Researcher: The target is a stress-response A/B barrel domain-containing protein from Verrucomicrobiaceae: MHSYHVYFTPKDGVSDRELLTQVHQFMEGQFGSNLAISYRVLRMTNKASCGDLPDFHLIVDYASEADIQCAFQNMKAHYREEPHAPLMKMVSTFRVAFSKDETPEATL

The starting binder is an antibody Fv: VH: EVQLVESGAEVKKPGSSVKVSCMASGGISDYQYFSWVRQAPGQGLEWMGGILLLNGQTNYAQKFQGRVTITADASTSTVYMELSSLRSEDTAVYYCARYDLRPFFFFFEPVESVWGQGTTVTVSS VL: QSALTQPASLSGSPGQSITISCSGSSSDLGILDYISWYQQHPGKAPKLIIYDDNKRPSGVSDRLSGSKSGTTASLTISGLQAEDEADYYCSSDLLGQNWVFGGGTKLTVL

A model of the two together, with the target as the first chain:
């Protein structure tokens, strides 16, 4: 499994509830016909020694790196500034990363 | 037709600092990333760092971490790069580049770029 | 330490096609990276000629084309002309994060 990660914090004056509502609406609206398997939105409840981490973490799971590329290319081919731009205006900090799951699969 | 106008050539002594400016004639916006790239005589392009205008977030190449500072002034549409503790090896042409971004999937994707004319900085030993 | 490898020089005759290669690791030149190409004439600033692997900015000739396969990006210049004599750089970018340039290729048109 391969994942796209977005770490983000709302702008001053943007409530957590308002931002999270828009994130979920975007994810449900954009991924109805996408290759994504699932997504999660996490709140960082204790950053411990990682005090610079943003407040929230979006994880979008795909079966493969090729599926991520196909998903991104499809979004680019059908690109509309809405709803991307309104969402990106609600955050003050964000970082992105990609990962591969290294957890062994359970045997039959 | 946006142009990036960099400040004039500078001659510096080892151990001093230089601050290069990059003014965008068409203004600046939150959907822009400014990058600083240098080129020593007869050498290739070397990325130094950049700034995302949306939030002021900076990234610096490891080689320059601790010596480079990039800032932006929206009121003057100008981005600055300051390099401290200059050495003779810092003699180069310093370019600013503006990348127009588009919002894409909770992040920004670069589309096109425009480059300044370059600022020659000479560090004489 | 260039993470992207280009040939140091290439040459071709007017009217020929030439391809400049750019290779790297999967983390620096993979299917999720945005590959750009720059042309630089002597004494001039670099000029973006290809972005997003294969797209041309306005005003760039359709004689120039880009492609990416595996961990190798390629710039092809067809119908070589004297004005194509320049230095060419590939670069890799992951979603506007950290930037890497290739070492550059000097193209000579004979």
């Amino acid at each position: 499994m391969h994942s796209y990660h977005v770490y983000f914090t709302p702008k001053d004056g943007v409530s957590d509830r308002e931002l999270l509502t828009q994130v979920h609406q975007f994810m449900e609206g954009q991924f109805g016909s996408n290759l994504a398997i699932s997504y999660r939105v996490l709140r960082m409840t204790n950053k411990a020694s990682c005090g610079d981490l943003p407040d929230f973490h979006l994880i979008v799971d795909y079966a493969s790196e090729a599926d991520i590329q196909c998903a991104f290319q499809n979004m680019k081919a059908h690109y509309r500034e809405e709803p991307h731009a309104p969402l990106m205006k609600m955050v003050s900090t964000f970082r992105v990363a990609f990962s591969k799951d290294e957890t062994p699969e359970a045997t039959l | 037709e946006v142009q990036l106008v960099e400040s004039g050539a500078e001659v510096k002594k080892p151990g001093s600092s230089v601050k290069v400016s990059c003014m965008a004639s068409g203004g600046i916006s939150d959907y822009q990333y400014f990058s600083w790239v240098r080129q020593a005589p007869g050498q290739g392009l070397e990325w130094m760092g950049g700034i995302l205008l949306l939030n002021g977030q900076t990234n610096y190449a490891q080689k320059f971490q601790g010596r480079v500072t990039i800032t932006a002034d929206a009121s003057t549409s100008t981005v600055y790069m300051e390099l401290s503790s200059l050495r003779s090896e810092d003699t180069a042409v310093y370019y600013c580049a503006r990348y127009d971004l588009r919002p894409f999937f909770f992040f920004f994707e670069p589309v096109e770029s425009v480059w300044g004319q370059g600022t020659t900085v000479t560090v004489s030993s | 330490q260039s993470a992207l490898t280009q040939p140091a020089s290439l040459s071709g005759s007017p009217g020929q096609s030439i391809t400049i290669s750019c290779s790297g690791s999967s983390s620096d030149l993979g299917i999720l990276d945005y590959i750009s190409w720059y042309q630089q004439h002597p004494g001039k600033a670099p000029k973006l000629i290809i972005y997003d692997d294969n797209k041309r900015p306005s005003g760039v000739s359709d004689r120039l084309s880009g492609s990416k396969s595996g961990t190798t990006a390629s710039l092809t210049i067809s119908g070589l002309q004297a004005e194509d004599e320049a230095d060419y750089y590939c670069s890799s970018d992951l979603l506007g994060q950290n930037w890497v340039f290739g070492g550059g290729t000097k193209l000579t048109v004979l």

Where does it sit?

Modeller: Against a largely hydrophobic site formed by target helices, carrying F26, F72, M75, K76, Y79 and M88, and strands, carrying Y4, V6, L58, F94 and F98. Its CDR-H3 presents five consecutive phenylalanines. H: and L: mark the binder's heavy and light chains, each numbered sequentially; unprefixed residues are the target's. Every structure and effect here is a computed prediction, with no binding measurements behind it. The reference is the best design so far.

Researcher: H:Y31 touches K89, and H:F108 touches M88 and F94. What would you expect from Y to W at position H:31 with F to Y at position H:108?

Modeller: Expect roughly unchanged binding. The tryptophan adds A85 and M88, while the tyrosine only grazes M88. A gain and a loss may cancel, so the reference stays.

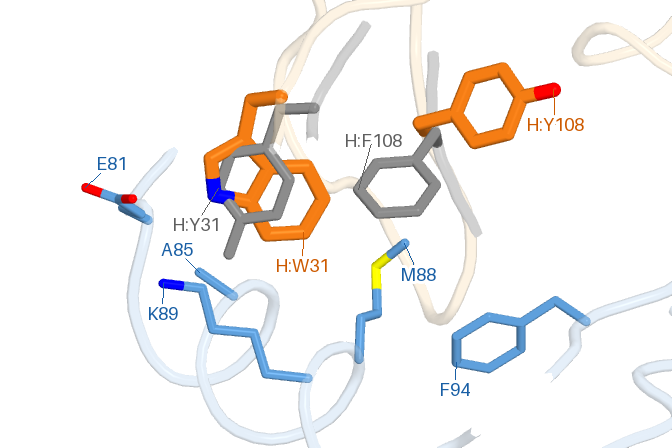
H:Y31W and H:F108Y near A85, M88, K89 and F94, with old side chains gray, new ones orange and target residues blue. Only one of the repeated predictions is pictured each time, with dashes for its possible hydrogen bonds; the text follows the consensus of the predictions, so the two can differ.

Researcher: H:E109 forms a salt bridge with K76. Does E to D at position H:109 bind more tightly than the reference?

Modeller: No, just as tightly in the prediction. The shorter acid keeps the bridge, suggesting that charge matters more than reach.

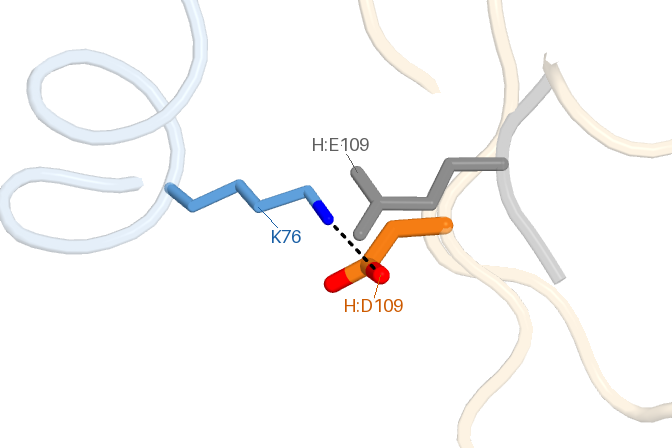
H:E109D beside K76.

Researcher: H:F104 rests on F72, M75, K76 and Y79. H:F105 contacts Y4, F26, M27, F72 and M75. Is the mutant with F to T at position H:104 and F to H at position H:105 a stronger binder?

Modeller: No, it is predicted to be weaker. Threonine merely brushes Y79, and histidine keeps only F26, losing backbone hydrogen bonds to Y4 and H84. Reduced hydrophobic coverage is the likely cost, though neither substitution is isolated.

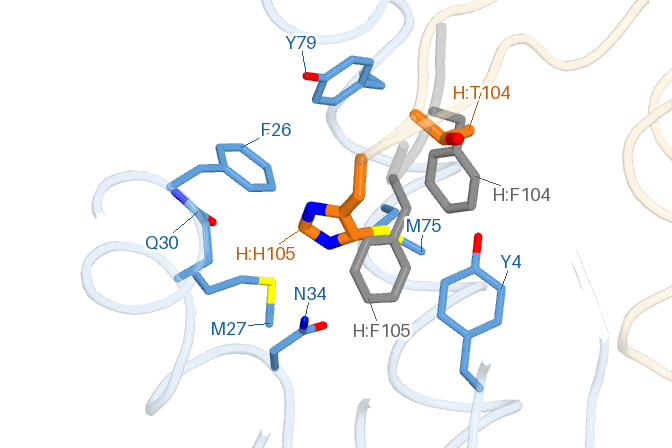
H:F104T and H:F105H near Y4, F26, M75 and Y79.

Researcher: H:N55 hydrogen-bonds to the S92 backbone. Is N to D at position H:55 favourable or unfavourable?

Modeller: Strongly unfavourable in the model, which finds no reliable pose. Aspartate adds charge and cannot donate a hydrogen bond as the amide can, which may matter beside target backbone.

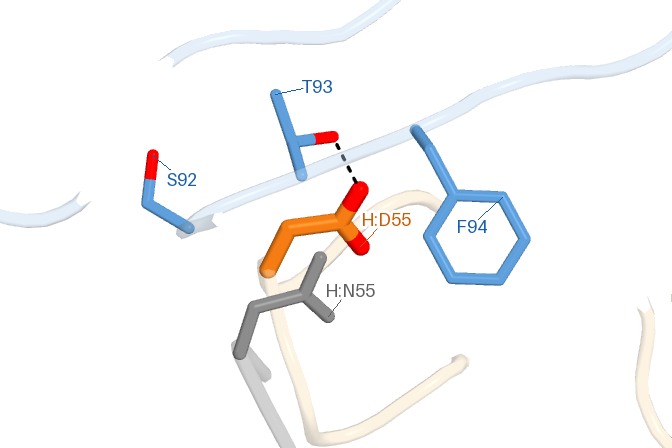
H:N55D near S92, T93 and F94.

Researcher: H:F106 nestles among V6, V23, F26, L58 and L87. Up, down or flat for F to K at position H:106?

Modeller: Predicted binding goes far down, and the placement becomes uncertain. Burying a charge among these nonpolar residues is probably too costly.

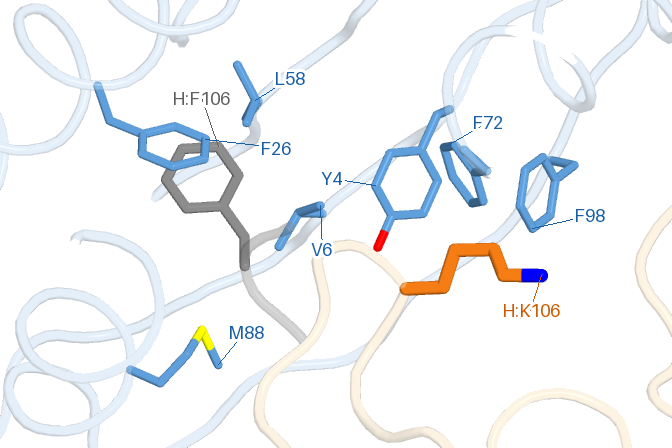
H:F106K laid onto the earlier design's pose, near V6, F26 and L58.

Researcher: In that same pocket, does F to Y at position H:106 raise binding?

Modeller: It doesn't; it lowers predicted binding sharply, again without a dependable pose. The pocket may have neither room nor a partner for the hydroxyl.

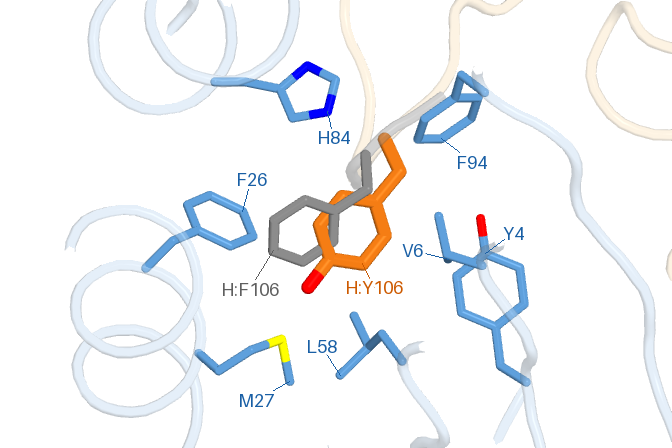
H:F106Y near V6, F26 and L58.

Researcher: What would you expect there from F to V at position H:106?

Modeller: Expect weaker binding, likely, though the drop is smaller than with lysine or tyrosine. Valine reaches only V6. It seems suitably nonpolar but too small to fill the pocket.

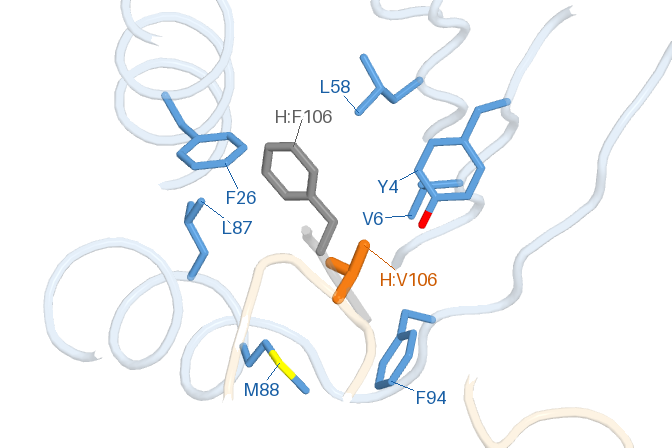
H:F106V near V6, F26, L58 and L87.

Researcher: H:F104 covers F72, M75, K76 and Y79, while L:L94 has no consistent target contact. Does F to S at position H:104 with L to K at position L:94 bind more tightly?

Modeller: No, less tightly, as modelled. Serine only skims M75, H84 and M88, and the lysine finds no steady partner. The missing ring is the likelier cause, but the pairing leaves that open.

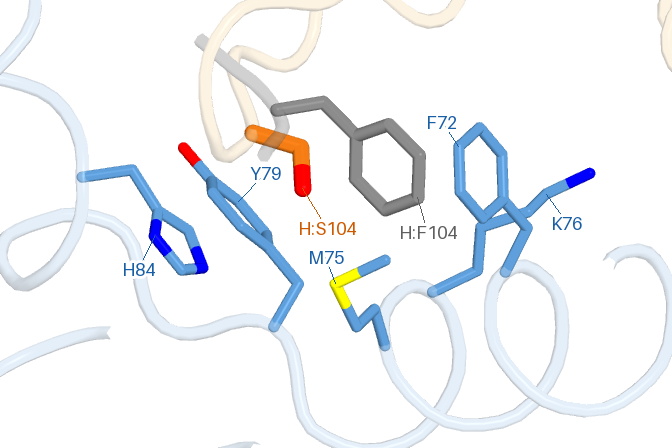
H:F104S near F72, M75, K76 and Y79.

Researcher: H:P103 contacts H84, A85 and M88, and its backbone hydrogen-bonds to Y79. L:I31 touches E65 and Q69. Does P to K at position H:103 with I to N at position L:31 make a stronger binder?

Modeller: No, a much weaker one is predicted. Asparagine gains hydrogen bonds to E65 and Q69, but lysine retains only A85. Proline may hold the loop in shape, although either substitution could be responsible.

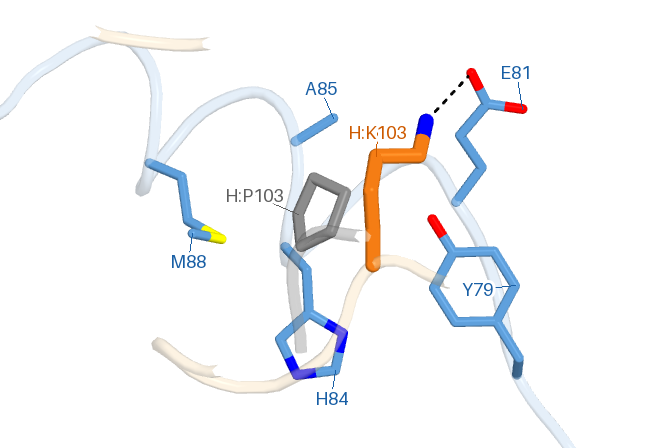
H:P103K near Y79, H84, A85 and M88.

Researcher: H:R102 leans on Y79. Is R to T at position H:102 favourable or unfavourable?

Modeller: Neither; it looks neutral in the prediction. Threonine still meets Y79, so arginine's charge appears dispensable. H:D30 gains a salt bridge with K89, while H:P103 loses contacts.

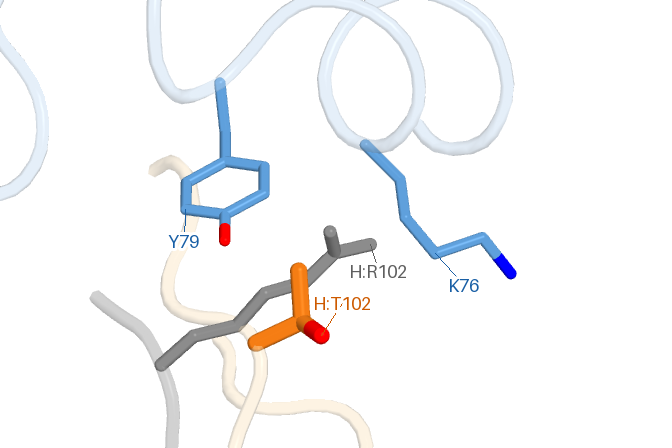
H:R102T near K76 and Y79.

Researcher: From that same arginine on Y79, is R to I at position H:102 up, down or flat?

Modeller: Up, by prediction, and this becomes the reference. Isoleucine contacts both Y79 and K76, plausibly offering the ring and lysine's hydrocarbon stem more nonpolar surface than threonine does. The H:D30 bridge appears too, but it also accompanies the neutral threonine. H:N55 now bonds to the V91 backbone instead of S92.

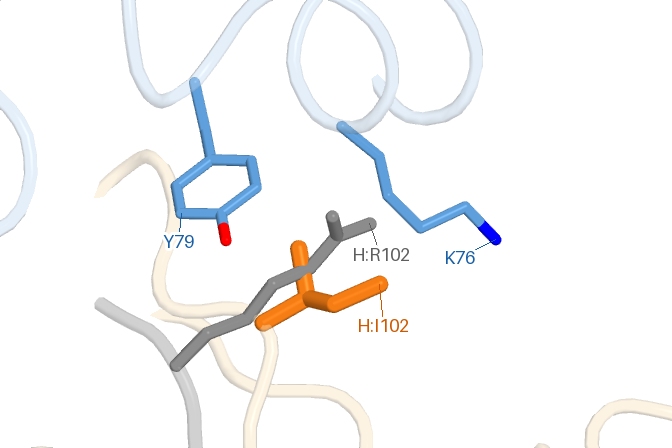
H:R102I near K76 and Y79.

Researcher: H:F104 now touches F72, M75, K76 and H84, and H:F105 extends its contacts to L58 and V60. Does F to D at position H:104 with F to Y at position H:105 raise binding?

Modeller: It doesn't; modelled binding falls. Aspartate hydrogen-bonds to H84 and the A85 backbone, while tyrosine keeps just Y4, F26 and M75. The new polar bonds apparently cannot repay the pair's lost packing.

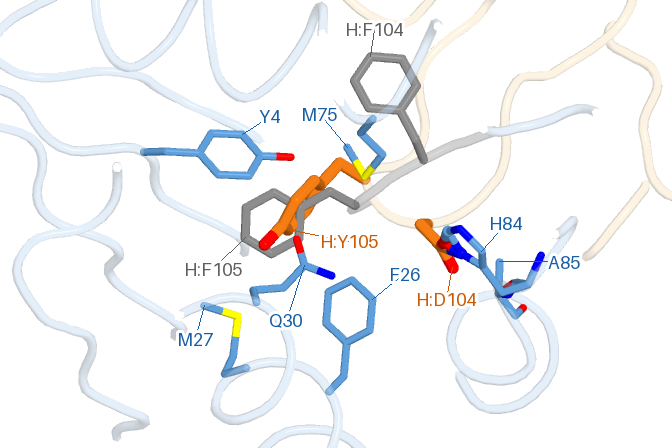
H:F104D and H:F105Y near Y4, F26, M75, H84 and A85.

Researcher: With H:N55 bonded to the V91 backbone, what would you expect from N to L at position H:55?

Modeller: Expect weaker binding, likely. Leucine lies along S92, T93 and F94 but cannot form that bond. Together with the aspartate result, this suggests a need for a neutral hydrogen-bond donor.

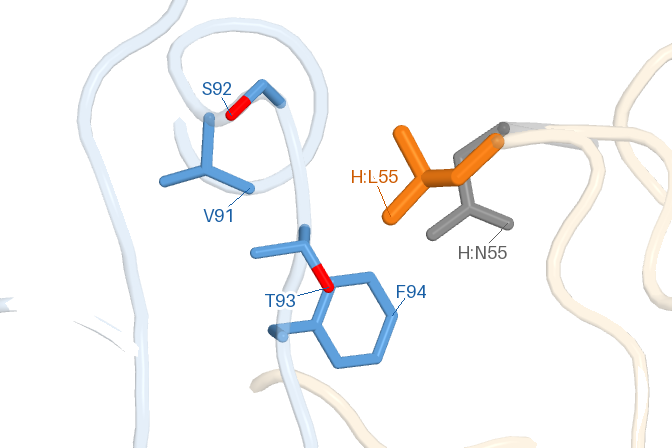
H:N55L near V91, S92 and F94, with the old binder laid onto the new pose.

Researcher: Take the same asparagine on V91, and the H:F104 ring on F72, M75, K76 and H84. Does N to I at position H:55 with F to E at position H:104 bind more tightly?

Modeller: No, far less tightly in the prediction, with no trustworthy pose. Losing the amide and putting charge on a hydrophobic patch could each contribute.

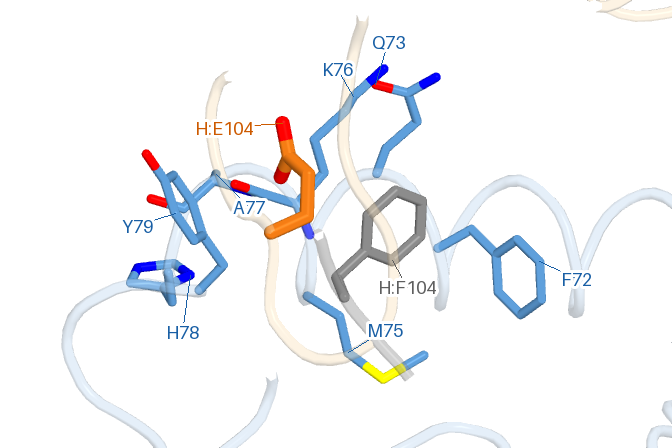
H:F104E laid onto the earlier design's pose, near F72, M75 and K76.

Researcher: H:L54 touches M88 and K89, and H:F108 now lacks a stable target contact. Is the mutant with L to I at position H:54 and F to L at position H:108 a stronger binder?

Modeller: Yes, predicted stronger, and both substitutions join the reference. Isoleucine adds A85, and leucine reaches M88 and F94. The pair seems to fit better around M88, even though L:D52 loses its salt bridge with K76. Neither substitution can be credited alone.

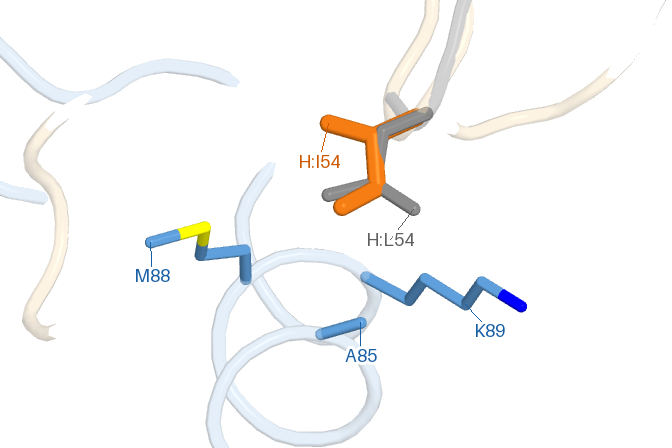
H:L54I near A85, M88 and K89.

Researcher: L:L32 contacts I68, Q69 and F98. Is L to Y at position L:32 favourable or unfavourable?

Modeller: Favourable in the model, so it is carried forward. Tyrosine keeps I68 and F98 and trades Q69 for E65, while the H:F107 backbone gains a hydrogen bond to Y4. A broad ring with a polar tip probably suits this mix of nonpolar and charged neighbours.

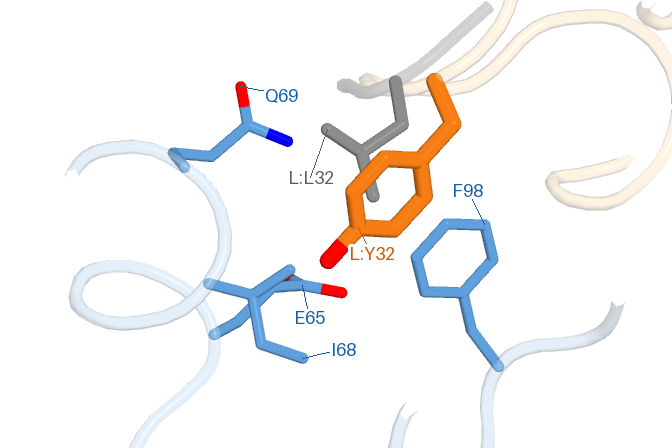
L:L32Y near E65, I68, Q69 and F98.

Researcher: H:F104 still sits on F72, M75, K76 and H84. Up, down or flat for F to Y at position H:104?

Modeller: Down, as predicted binding goes. Tyrosine touches the same residues, so its own contacts don't explain the drop. Hydrogen bonds from H:Q57 to T93 and H:F107 to Y4 disappear, perhaps reflecting a shifted fit.

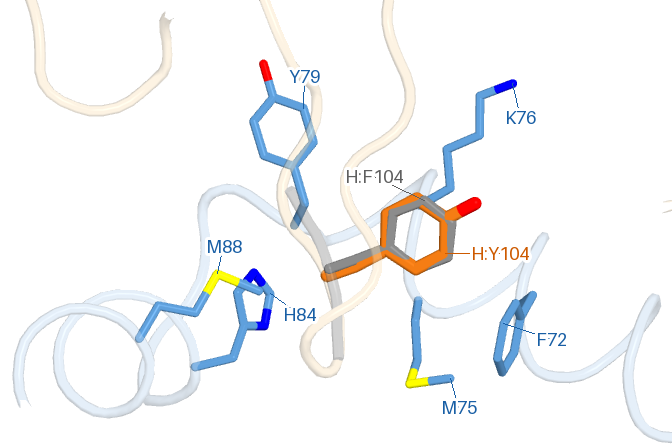
H:F104Y near F72, M75, K76 and H84.

Researcher: Which design is best overall?

Modeller: The one combining H:I54, H:I102, H:L108 and L:Y32, predicted to bind far better than the start, with a confidently modelled interface: VH: EVQLVESGAEVKKPGSSVKVSCMASGGISDYQYFSWVRQAPGQGLEWMGGILLINGQTNYAQKFQGRVTITADASTSTVYMELSSLRSEDTAVYYCARYDLIPFFFFLEPVESVWGQGTTVTVSS VL: QSALTQPASLSGSPGQSITISCSGSSSDLGIYDYISWYQQHPGKAPKLIIYDDNKRPSGVSDRLSGSKSGTTASLTISGLQAEDEADYYCSSDLLGQNWVFGGGTKLTVL

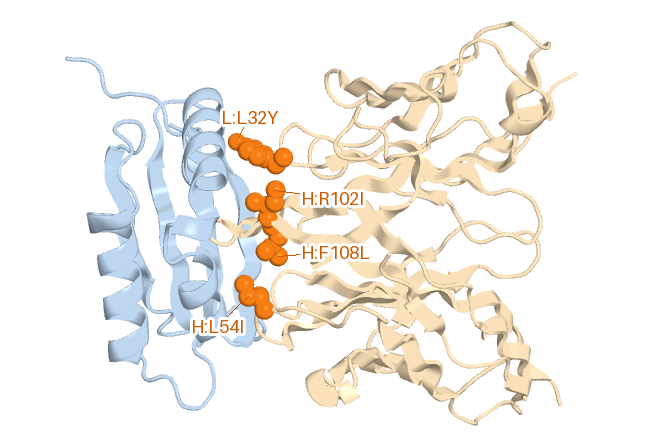
The final complex, with the target pale blue, the binder pale orange and side chains differing from the start as orange spheres.

Researcher: What does this target want from a binder?

Modeller: The predictions favour a hydrophobic CDR-H3 core: H:F104 on F72 and M75, H:F105 against Y4 and F26, and H:F106 by V6 and L87. The evidence is clearest at H:106, while H:105 changes only in pairs. Around that core, they favour isoleucine at H:102 against K76 and Y79, the H:I54 and H:L108 pair near M88 and F94, and tyrosine at L:32 by I68 and F98. They support keeping the H:N55 amide for target backbone, either acid at H:109 for K76 and, less certainly, proline at H:103. They argue against shrinking the core rings, replacing them with charges or even adding a hydroxyl.